A surface that mixes charged, polar and nonpolar groups poses a problem of accounting: each polar group that a binder strips of water needs a new partner, and each side chain needs room. The site examined here was such a surface, built from loops, strands and short helical stretches of the YcgL domain-containing protein BFR57_06410 from Idiomarinaceae. The binder was a nanobody of 125 residues. Nothing was tested at the bench, and all structures and effects on binding came from computation.

Target sequence, possibly one domain of the protein: MLCDVFKSSKKSDTYLYLPLGSEFDELPEALVNHFGTPQKIMTINLDKRDQLARISVEELKQHLVEPGYYLQLPPQQESML

Starting nanobody: QVQLVESGGGVVQPGRSLRLSCAASGSTLKIIVMGWYRQAPGKQRELVASINLLTGRKNYADSVKGRFTISRDNSKNTMYLQMNSLKPEDTAVYYCYAKAYREISDDVVEYFDYWGQGTQVTVSS

Backbone model:
């Protein structure tokens, strides 16, 4: 499964993952308005990986099937362990 | 190259049903979306329904939700649009559509759009 990755124009460190061929304007209106103009930064072949930095490929694929996107928000600051 | 051939259009009375078919043939480019668009006289071409072939997700225009159903028969390489409860405002030329891609590099793809010739649907008393 191929996936497009977009960066938000309005929100720092905020990314949107869409299945290849999905259009940004098919998404919920609230998400589109909040995310702003998307900037495509890459395409990922999910069949070549098991893990991304913050999500497993299996979990990401589930989101791309339902609800049809994955919204990655900025990580919260955490104390050193 | 992809070739798309629509069939099943016609003239029907309001409240009746039609089923459109789209047969895809030609090149084996990687098709990722198939769908239906329509264009009424003096209006812009609009999406009616689509299927993302990677995920199986379907998308419908608000004006047709609950009345139209898009489906695909992989064994026949054919896509269908079941149009129920037809209204005069559904009168348009309906186009079969396919989006394909090719990989240019590991992180870059190029998209290609393919269109059928269109089939007329007329809903009139």
């Amino acid at each position: 499964m191929l996936c497009d990755v977009f960066k938000s124009s309005k929100k720092s460190d905020t990314y949107l993952y869409l299945p290849l061929g999905s259009e940004f304007d098919e998404l919920p209106e609230a998400l589109v308005n909040h995310f702003g103009t998307p900037q495509k930064i890459m395409t990922i072949n999910l069949d070549k990986r098991d893990q991304l930095a913050r999500i497993s490929v299996e979990e990401l694929k589930q989101h791309l099937v339902e609800p049809g996107y994955y919204l990655q928000l900025p990580p919260q600051q955490e104390s050193m362990l | 190259q992809v070739q798309l051939v629509e069939s099943g259009g016609g003239v029907v009375q309001p409240g009746r049903s039609l089923r459109l078919s789209c047969a895809a043939s030609g090149s084996t480019l990687k098709i990722i979306v198939m769908g239906w668009y329509r264009q009424a006289p003096g209006k812009q071409r609009e999406l009616v329904a689509s299927i993302n072939l990677l995920t199986g997700r379907k998308n419908y225009a608000d004006s047709v939700k609950g009345r139209f159903t898009i489906s695909r028969d992989n064994s026949k390489n054919t896509m269908y649009l079941q149009m129920n409860s037809l209204k005069p405002e559904d009168t348009a030329v309906y186009y079969c559509y396919a989006k394909a891609y090719r990989e240019i590099s590991d992180d870059v793809v190029e998209y290609f759009d393919y269109w059928g010739q269109g089939t007329q649907v007329t809903v009139s008393s």

Residues were numbered sequentially along each chain, without an antibody numbering scheme. Each candidate was made from the incumbent, the best design up to that point, and compared with it. The starting nanobody could not be placed on the target with confidence.

## Candidate 1: V109A

V109A trimmed a valine in the binder's third complementarity-determining loop, CDR3, where no contacts could yet be assigned. With this swap, the complex was predicted to be less stable. The alanine variant also lacked a reliable pose, so the structure offered no explanation, and valine stayed.

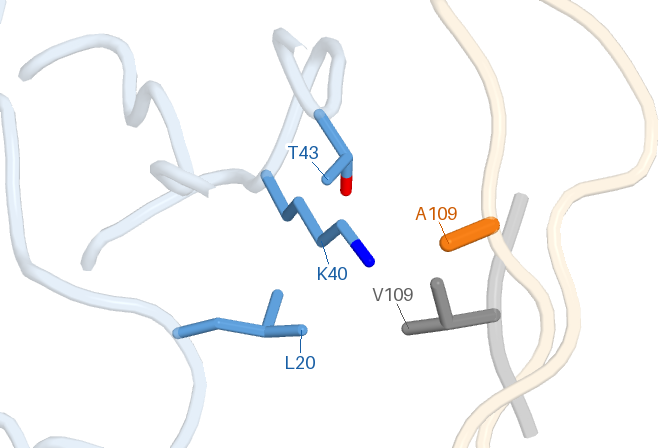
V109A is shown near target L20, K40 and T43, with the old side chain gray, the new one orange and target residues blue. Each close-up shows one of several predicted models, with close polar atoms joined by dashes; a bond that most other predictions lack is treated as absent in the text.

## Candidate 2: Y101L

Y101L replaced a CDR3 tyrosine, whose partners were unknown, with a smaller aliphatic side chain. The swap was expected to lower affinity for the target. The binding geometry remained uncertain, and the loss could not be traced to either the ring or its hydroxyl. Tyrosine was retained.

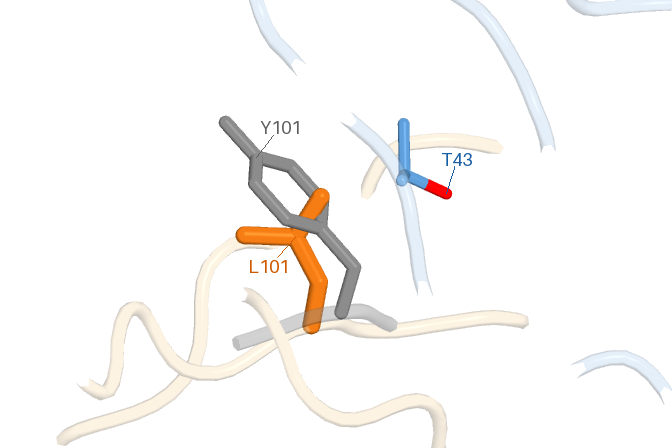
Y101L is shown with target T43, the old binder laid onto the new pose.

## Candidate 3: N52I

N52I exchanged a polar amide in the binder's CDR2, again without assignable contacts, for a branched hydrocarbon. Modelling suggested that this loosened binding relative to the incumbent. Isoleucine gave up side-chain hydrogen bonding, but with no trustworthy pose no lost partner could be named. The swap was dropped.

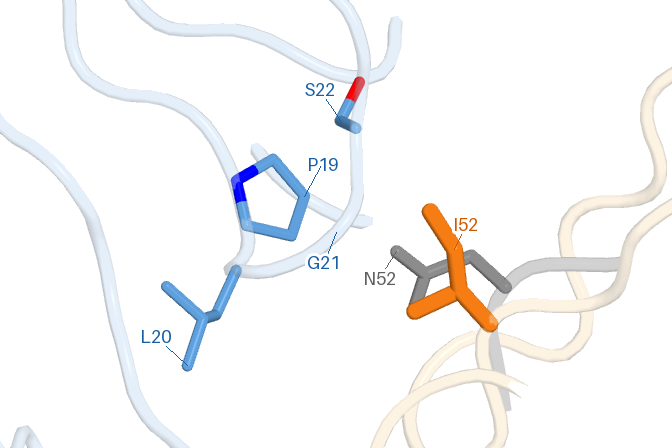
N52I is shown beside target P19, L20, G21 and S22.

## Candidate 4: R57W

R57W put a bulky, neutral indole in place of a flexible, positively charged CDR2 arginine with no established partners. Compared with the incumbent, this binder showed a predicted loss of affinity. Its placement was too doubtful to separate the effect of charge from that of shape, and arginine remained.

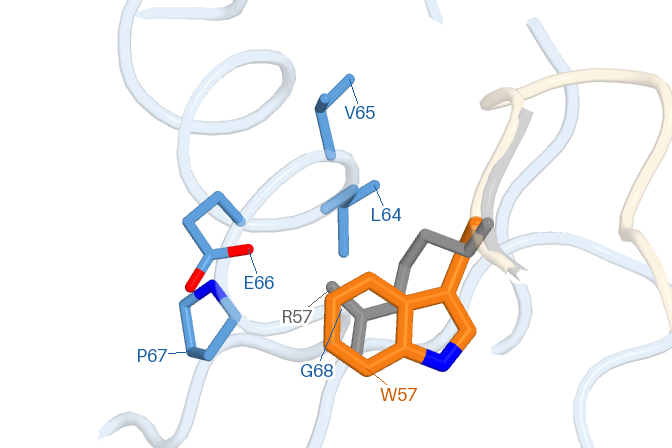
R57W is shown beside target L64, V65, E66, P67 and G68.

## Candidate 5: N52V

N52V returned to the CDR2 asparagine, whose contacts were still undefined, with a smaller branched side chain. It was expected to weaken binding. No credible pose emerged, although the result suggested that the size of isoleucine had not been the only difficulty. Valine was not adopted.

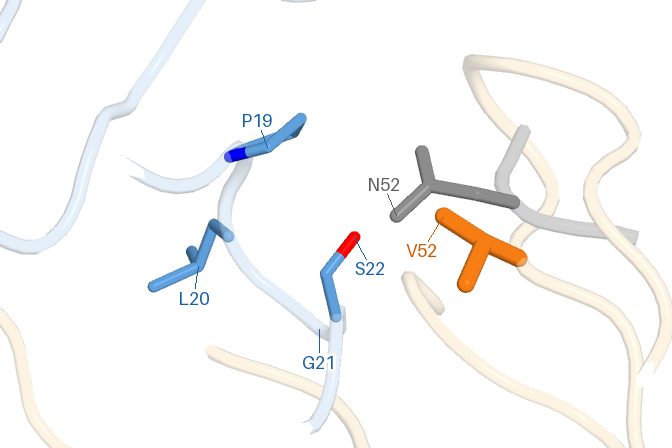
N52V is shown beside target P19, L20, G21 and S22.

## Candidate 6: N52D

N52D kept the shape of the same unplaced asparagine while turning its amide into a carboxylate. The resulting complex was computed to be less stable, and its geometry stayed unresolved. Isoleucine, valine and aspartate all lack a side-chain hydrogen-bond donor, so a need for one was a plausible inference. The starting design was still the incumbent.

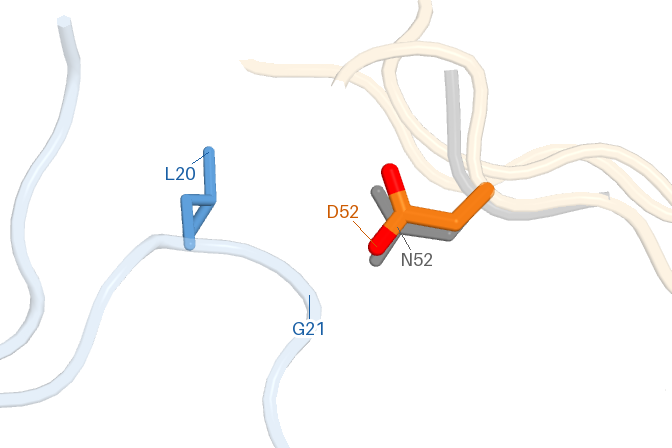
N52D is shown with target L20 and G21, the old binder laid onto the new pose.

## Candidate 7: L54Q

L54Q introduced an amide at a CDR2 leucine that had no identifiable partners. The swap was expected to raise affinity, and the candidate became the incumbent.

The nanobody now took up a confident pose. Q54 lay against target M1 and L2 and formed a hydrogen bond to the backbone of L2. Glutamine probably suited this spot because its methylene groups could rest on nonpolar side chains while its amide met exposed main chain, something leucine could not do.

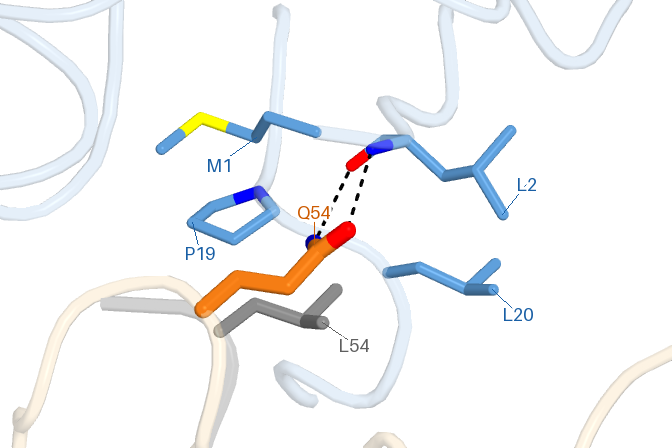
L54Q is shown with target M1, L2, P19 and L20.

## Candidate 8: Y111E

Y111E placed an acid in CDR3, where the tyrosine had rested on target L20 and hydrogen-bonded to target T43. The modelled complex suggested tighter binding than the incumbent's, and the swap was carried forward.

E111 kept the L20 contact but not the bond to T43, and binder V109 also left T43. Elsewhere, binder N52 gained a hydrogen bond to target S22, and binder D107 gained one to the backbone of target N45. The benefit may therefore have come from a small resettling of the loops that improved polar contacts away from the swap.

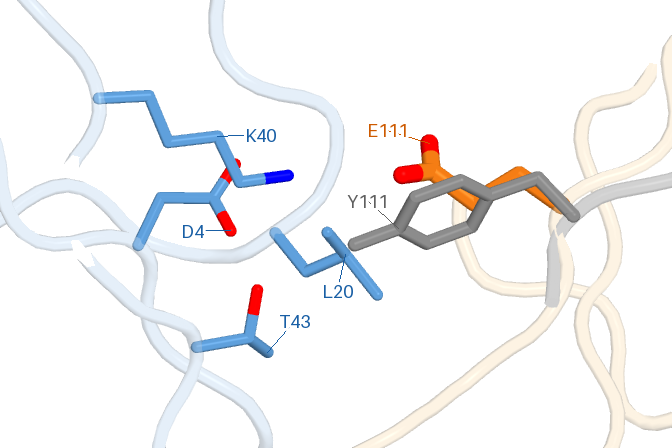
Y111E is shown with target D4, L20, K40 and T43.

## Candidate 9: D106W

D106W substituted a large aromatic residue for a CDR3 aspartate that had lain against target K48. Relative to the incumbent, the candidate showed a computed loss of affinity and was set aside.

The tryptophan only grazed target R49, and the neighbouring binder D107 lost both its salt bridge to R49 and its hydrogen bond to the N45 backbone. Binder E111 also came close to the like-charged target D4. New packing of binder Y101 on L20 and V109 on T43 evidently did not compensate. A bulky neutral ring seemed a poor match for this basic patch.

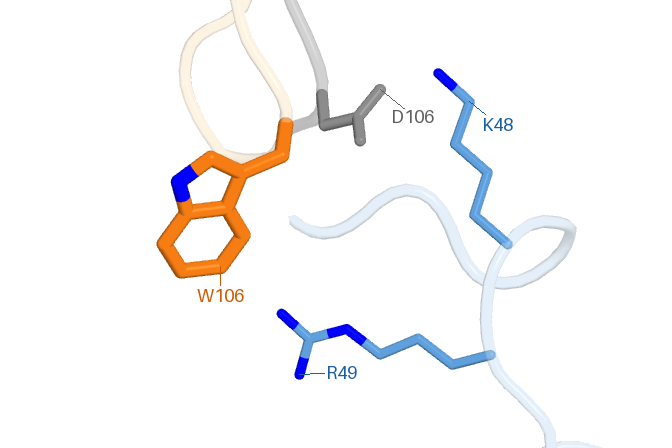
D106W is shown with target K48 and R49.

## Candidate 10: E103D

E103D removed one methylene from a CDR3 glutamate that had hydrogen-bonded to target N45 and formed a salt bridge with target K48. The swap was expected to weaken binding, and glutamate was kept.

Aspartate preserved both interactions, so the local contacts did not explain the result. The hydrogen bond between binder N52 and target S22 disappeared, raising the possibility that the shorter side chain held on to its partners by shifting the rest of the binder.

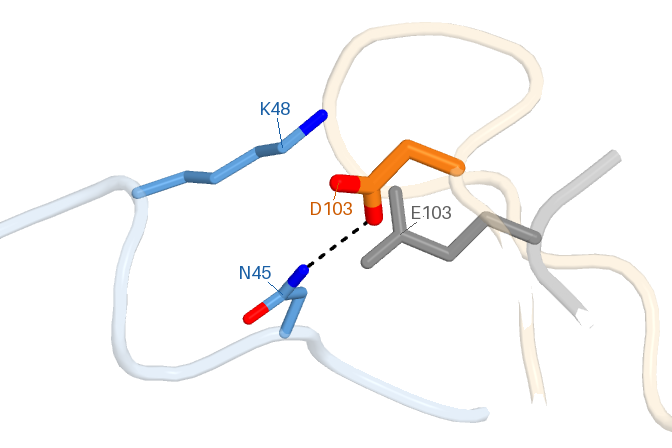
E103D is shown with target N45 and K48.

## Candidate 11: Q54V

Q54V altered the CDR2 glutamine that, in the incumbent, touched target M1 and hydrogen-bonded to the backbone of both L2 and L20. With valine here, the complex was predicted to be far less stable, and the swap was rejected.

The binder could no longer be placed with confidence. Both valine and the original leucine thus left the pose undefined, which supported the inference that the glutamine amide anchored CDR2 to the target's main chain.

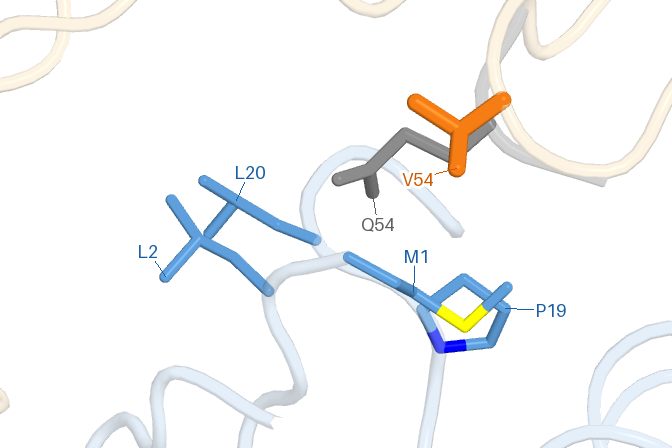
Q54V is shown with target M1, L2, P19 and L20.

## Candidate 12: N59Q

N59Q lengthened a CDR2 asparagine that had both packed against target E26 and hydrogen-bonded to it. The swap was expected to leave affinity about the same, and the incumbent stood.

Glutamine maintained the packing without the hydrogen bond. That bond apparently contributed little overall, perhaps because water could satisfy the carboxylate about as well.

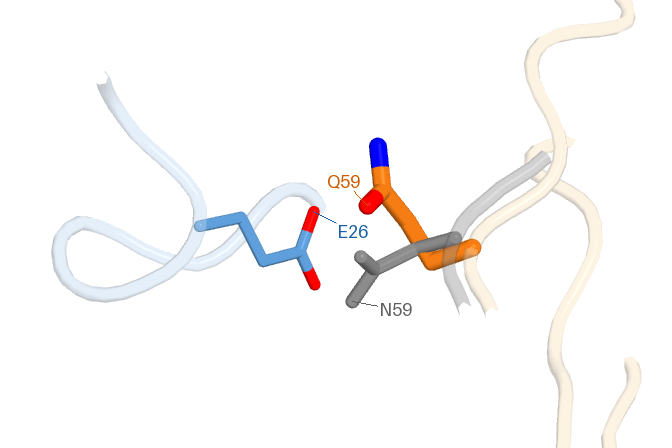
N59Q is shown with target E26.

## Candidate 13: R57Y

R57Y replaced a CDR2 arginine whose partners were now visible. It had formed a salt bridge with target E66, hydrogen-bonded to the backbone of V65 and P67, and lain against G68. Modelling suggested that the swap loosened binding greatly, and arginine was retained.

Tyrosine made no persistent contact with the target. Binder V109 regained T43, while binder E111 approached the like charge of target D4. Arginine probably fitted because its long, cationic side chain could donate to several oxygens at once. Neither tyrosine nor the earlier tryptophan offered that combination.

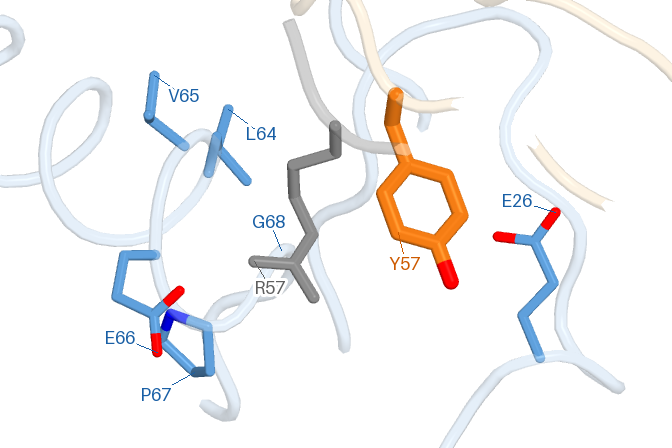
R57Y is shown with target E26, L64, V65, E66, P67 and G68.

## Candidate 14: V33P

V33P constrained the backbone of the binder's CDR1 at a valine that had rested on target G21. Against the incumbent, this binder showed a predicted loss of affinity and was discarded.

Proline still touched G21, but contacts shifted around it. Binder I32 and E103 picked up target L2, and binder Y101 moved from L2 to L20. The hydrogen bonds from binder N52 to target S22 and from binder D107 to the N45 backbone were both lost. The rigid ring may have nudged the binder into a position that traded these bonds for less useful packing.

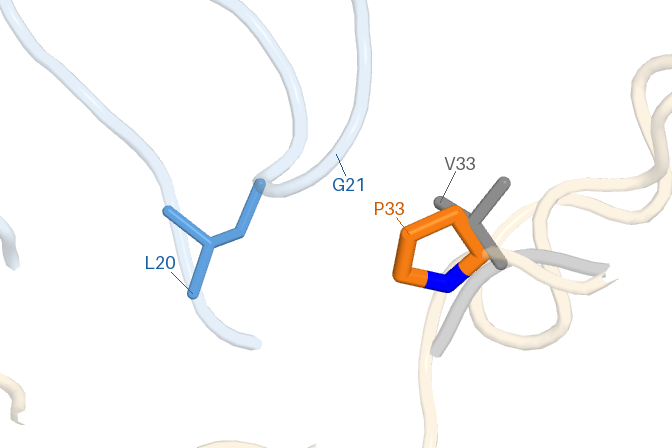
V33P is shown with target L20 and G21.

## Candidate 15: V33G + N59H

V33G + N59H removed the CDR1 side chain resting on target G21 and put an imidazole at the CDR2 position that had packed on and hydrogen-bonded to target E26. Together the swaps were expected to improve binding, and both entered the incumbent.

G33 only brushed G21, and H59 lay against E26 without a hydrogen bond. Binder I32 reached G21, and two framework residues engaged target D25, Y37 through a hydrogen bond and L47 through packing. Binder E103 lost its interactions with target N45 and K48. The nanobody may have tilted toward the acidic helical stretch, but since neither swap was tried alone, neither could be credited separately.

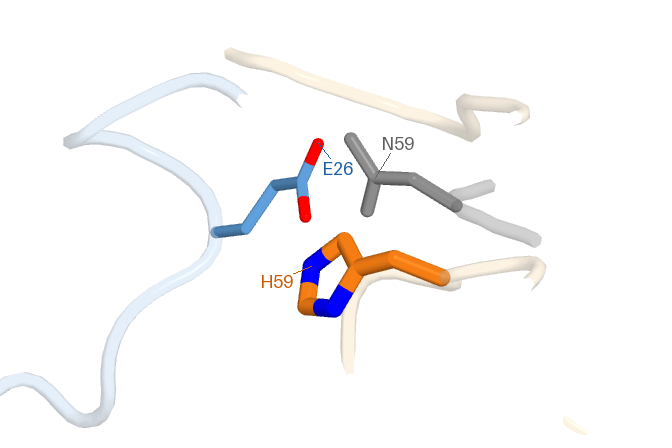
N59H is shown with target E26.

## Candidate 16: I32G

I32G deleted the adjacent CDR1 side chain, which had packed against target L20 and G21. With this swap, the complex was predicted to be more stable, and the candidate took over as incumbent.

Glycine made only marginal contact with those two residues. Binder K99 now packed on G21, binder N52 ceased to, and binder E103 reached target L2. Less bulk or greater flexibility in CDR1 may have allowed CDR3 to settle more closely, illustrating that a side chain in contact with the target need not be helping.

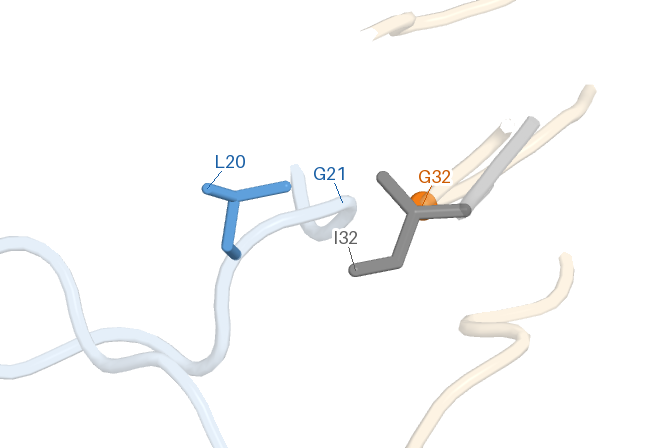
I32G is shown with target L20 and G21.

## Candidate 17: S50Y + E111F

S50Y + E111F installed two aromatic residues in the binder. S50, in CDR2, had hydrogen-bonded to target E26. E111, in CDR3, had packed on target L20 and by this stage formed a salt bridge with K40, although it also sat near the like-charged D4. The pair was expected to lower affinity sharply and was rejected.

No dependable pose remained. Tyrosine may have crowded the space that serine occupied, and phenylalanine could not pair with K40, but the damage could not be apportioned between them.

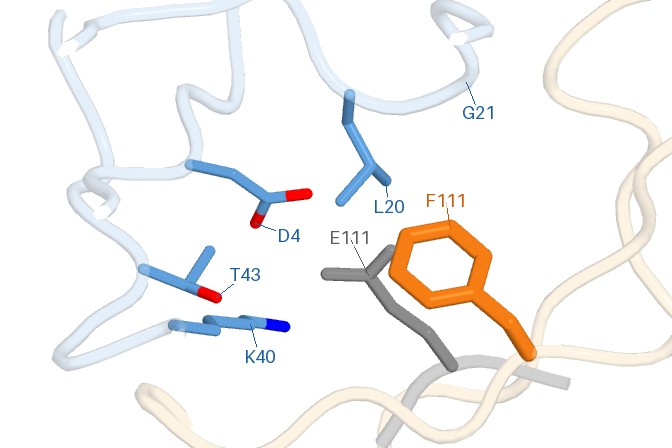
E111F is shown with target D4, L20, G21, K40 and T43.

## The resulting design

The best design overall was candidate 16, which carried I32G + V33G + L54Q + N59H + Y111E. It had a confidently modelled interface and was predicted to bind far better than the starting nanobody.

Final nanobody: QVQLVESGGGVVQPGRSLRLSCAASGSTLKIGGMGWYRQAPGKQRELVASINLQTGRKHYADSVKGRFTISRDNSKNTMYLQMNSLKPEDTAVYYCYAKAYREISDDVVEEFDYWGQGTQVTVSS

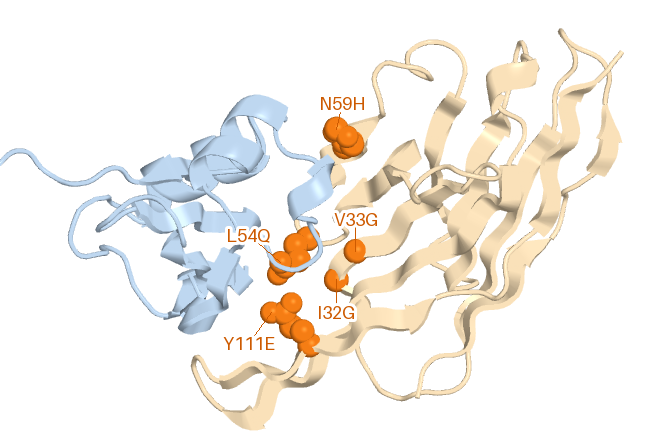
The whole final complex is shown with the target pale blue, the binder pale orange and the side chains that differ from the start as orange spheres.

## What the target asked of a binder

The predictions favored a CDR2 able to hydrogen-bond to exposed target backbone. Binder Q54 supplied an amide to the main chain of L2 and L20, and N52 bonded to the main chain of P19 and L20 as well as to S22. R57 supplied a long cation for E66 and the backbone of V65 and P67. Aliphatic residues at 52 or 54, aspartate at 52 and aromatics at 57 were all disfavored.

In CDR3, the predictions favored acids facing the target's basic residues: D106 with K48, D107 with R49, and E111 with K40, despite the nearby D4. Binder Y101, E103 and V109 packed around target L2, with Y101 also covering L20 and V109 covering T43. Smaller replacements at these three positions fared worse, for reasons the contacts left unclear.

The target's acidic E23, D25 and E26 were met by hydroxyls from binder Y97, Y37 and S50, respectively, while position 59 accepted an amide or, alongside V33G, histidine. Opposite target L20 and G21, the predictions favored minimal bulk in CDR1, with glycine at 32 and, in that paired swap, at 33. They argued against proline at 33 and, throughout the interface, against trading polar or charged contacts for large aromatic rings.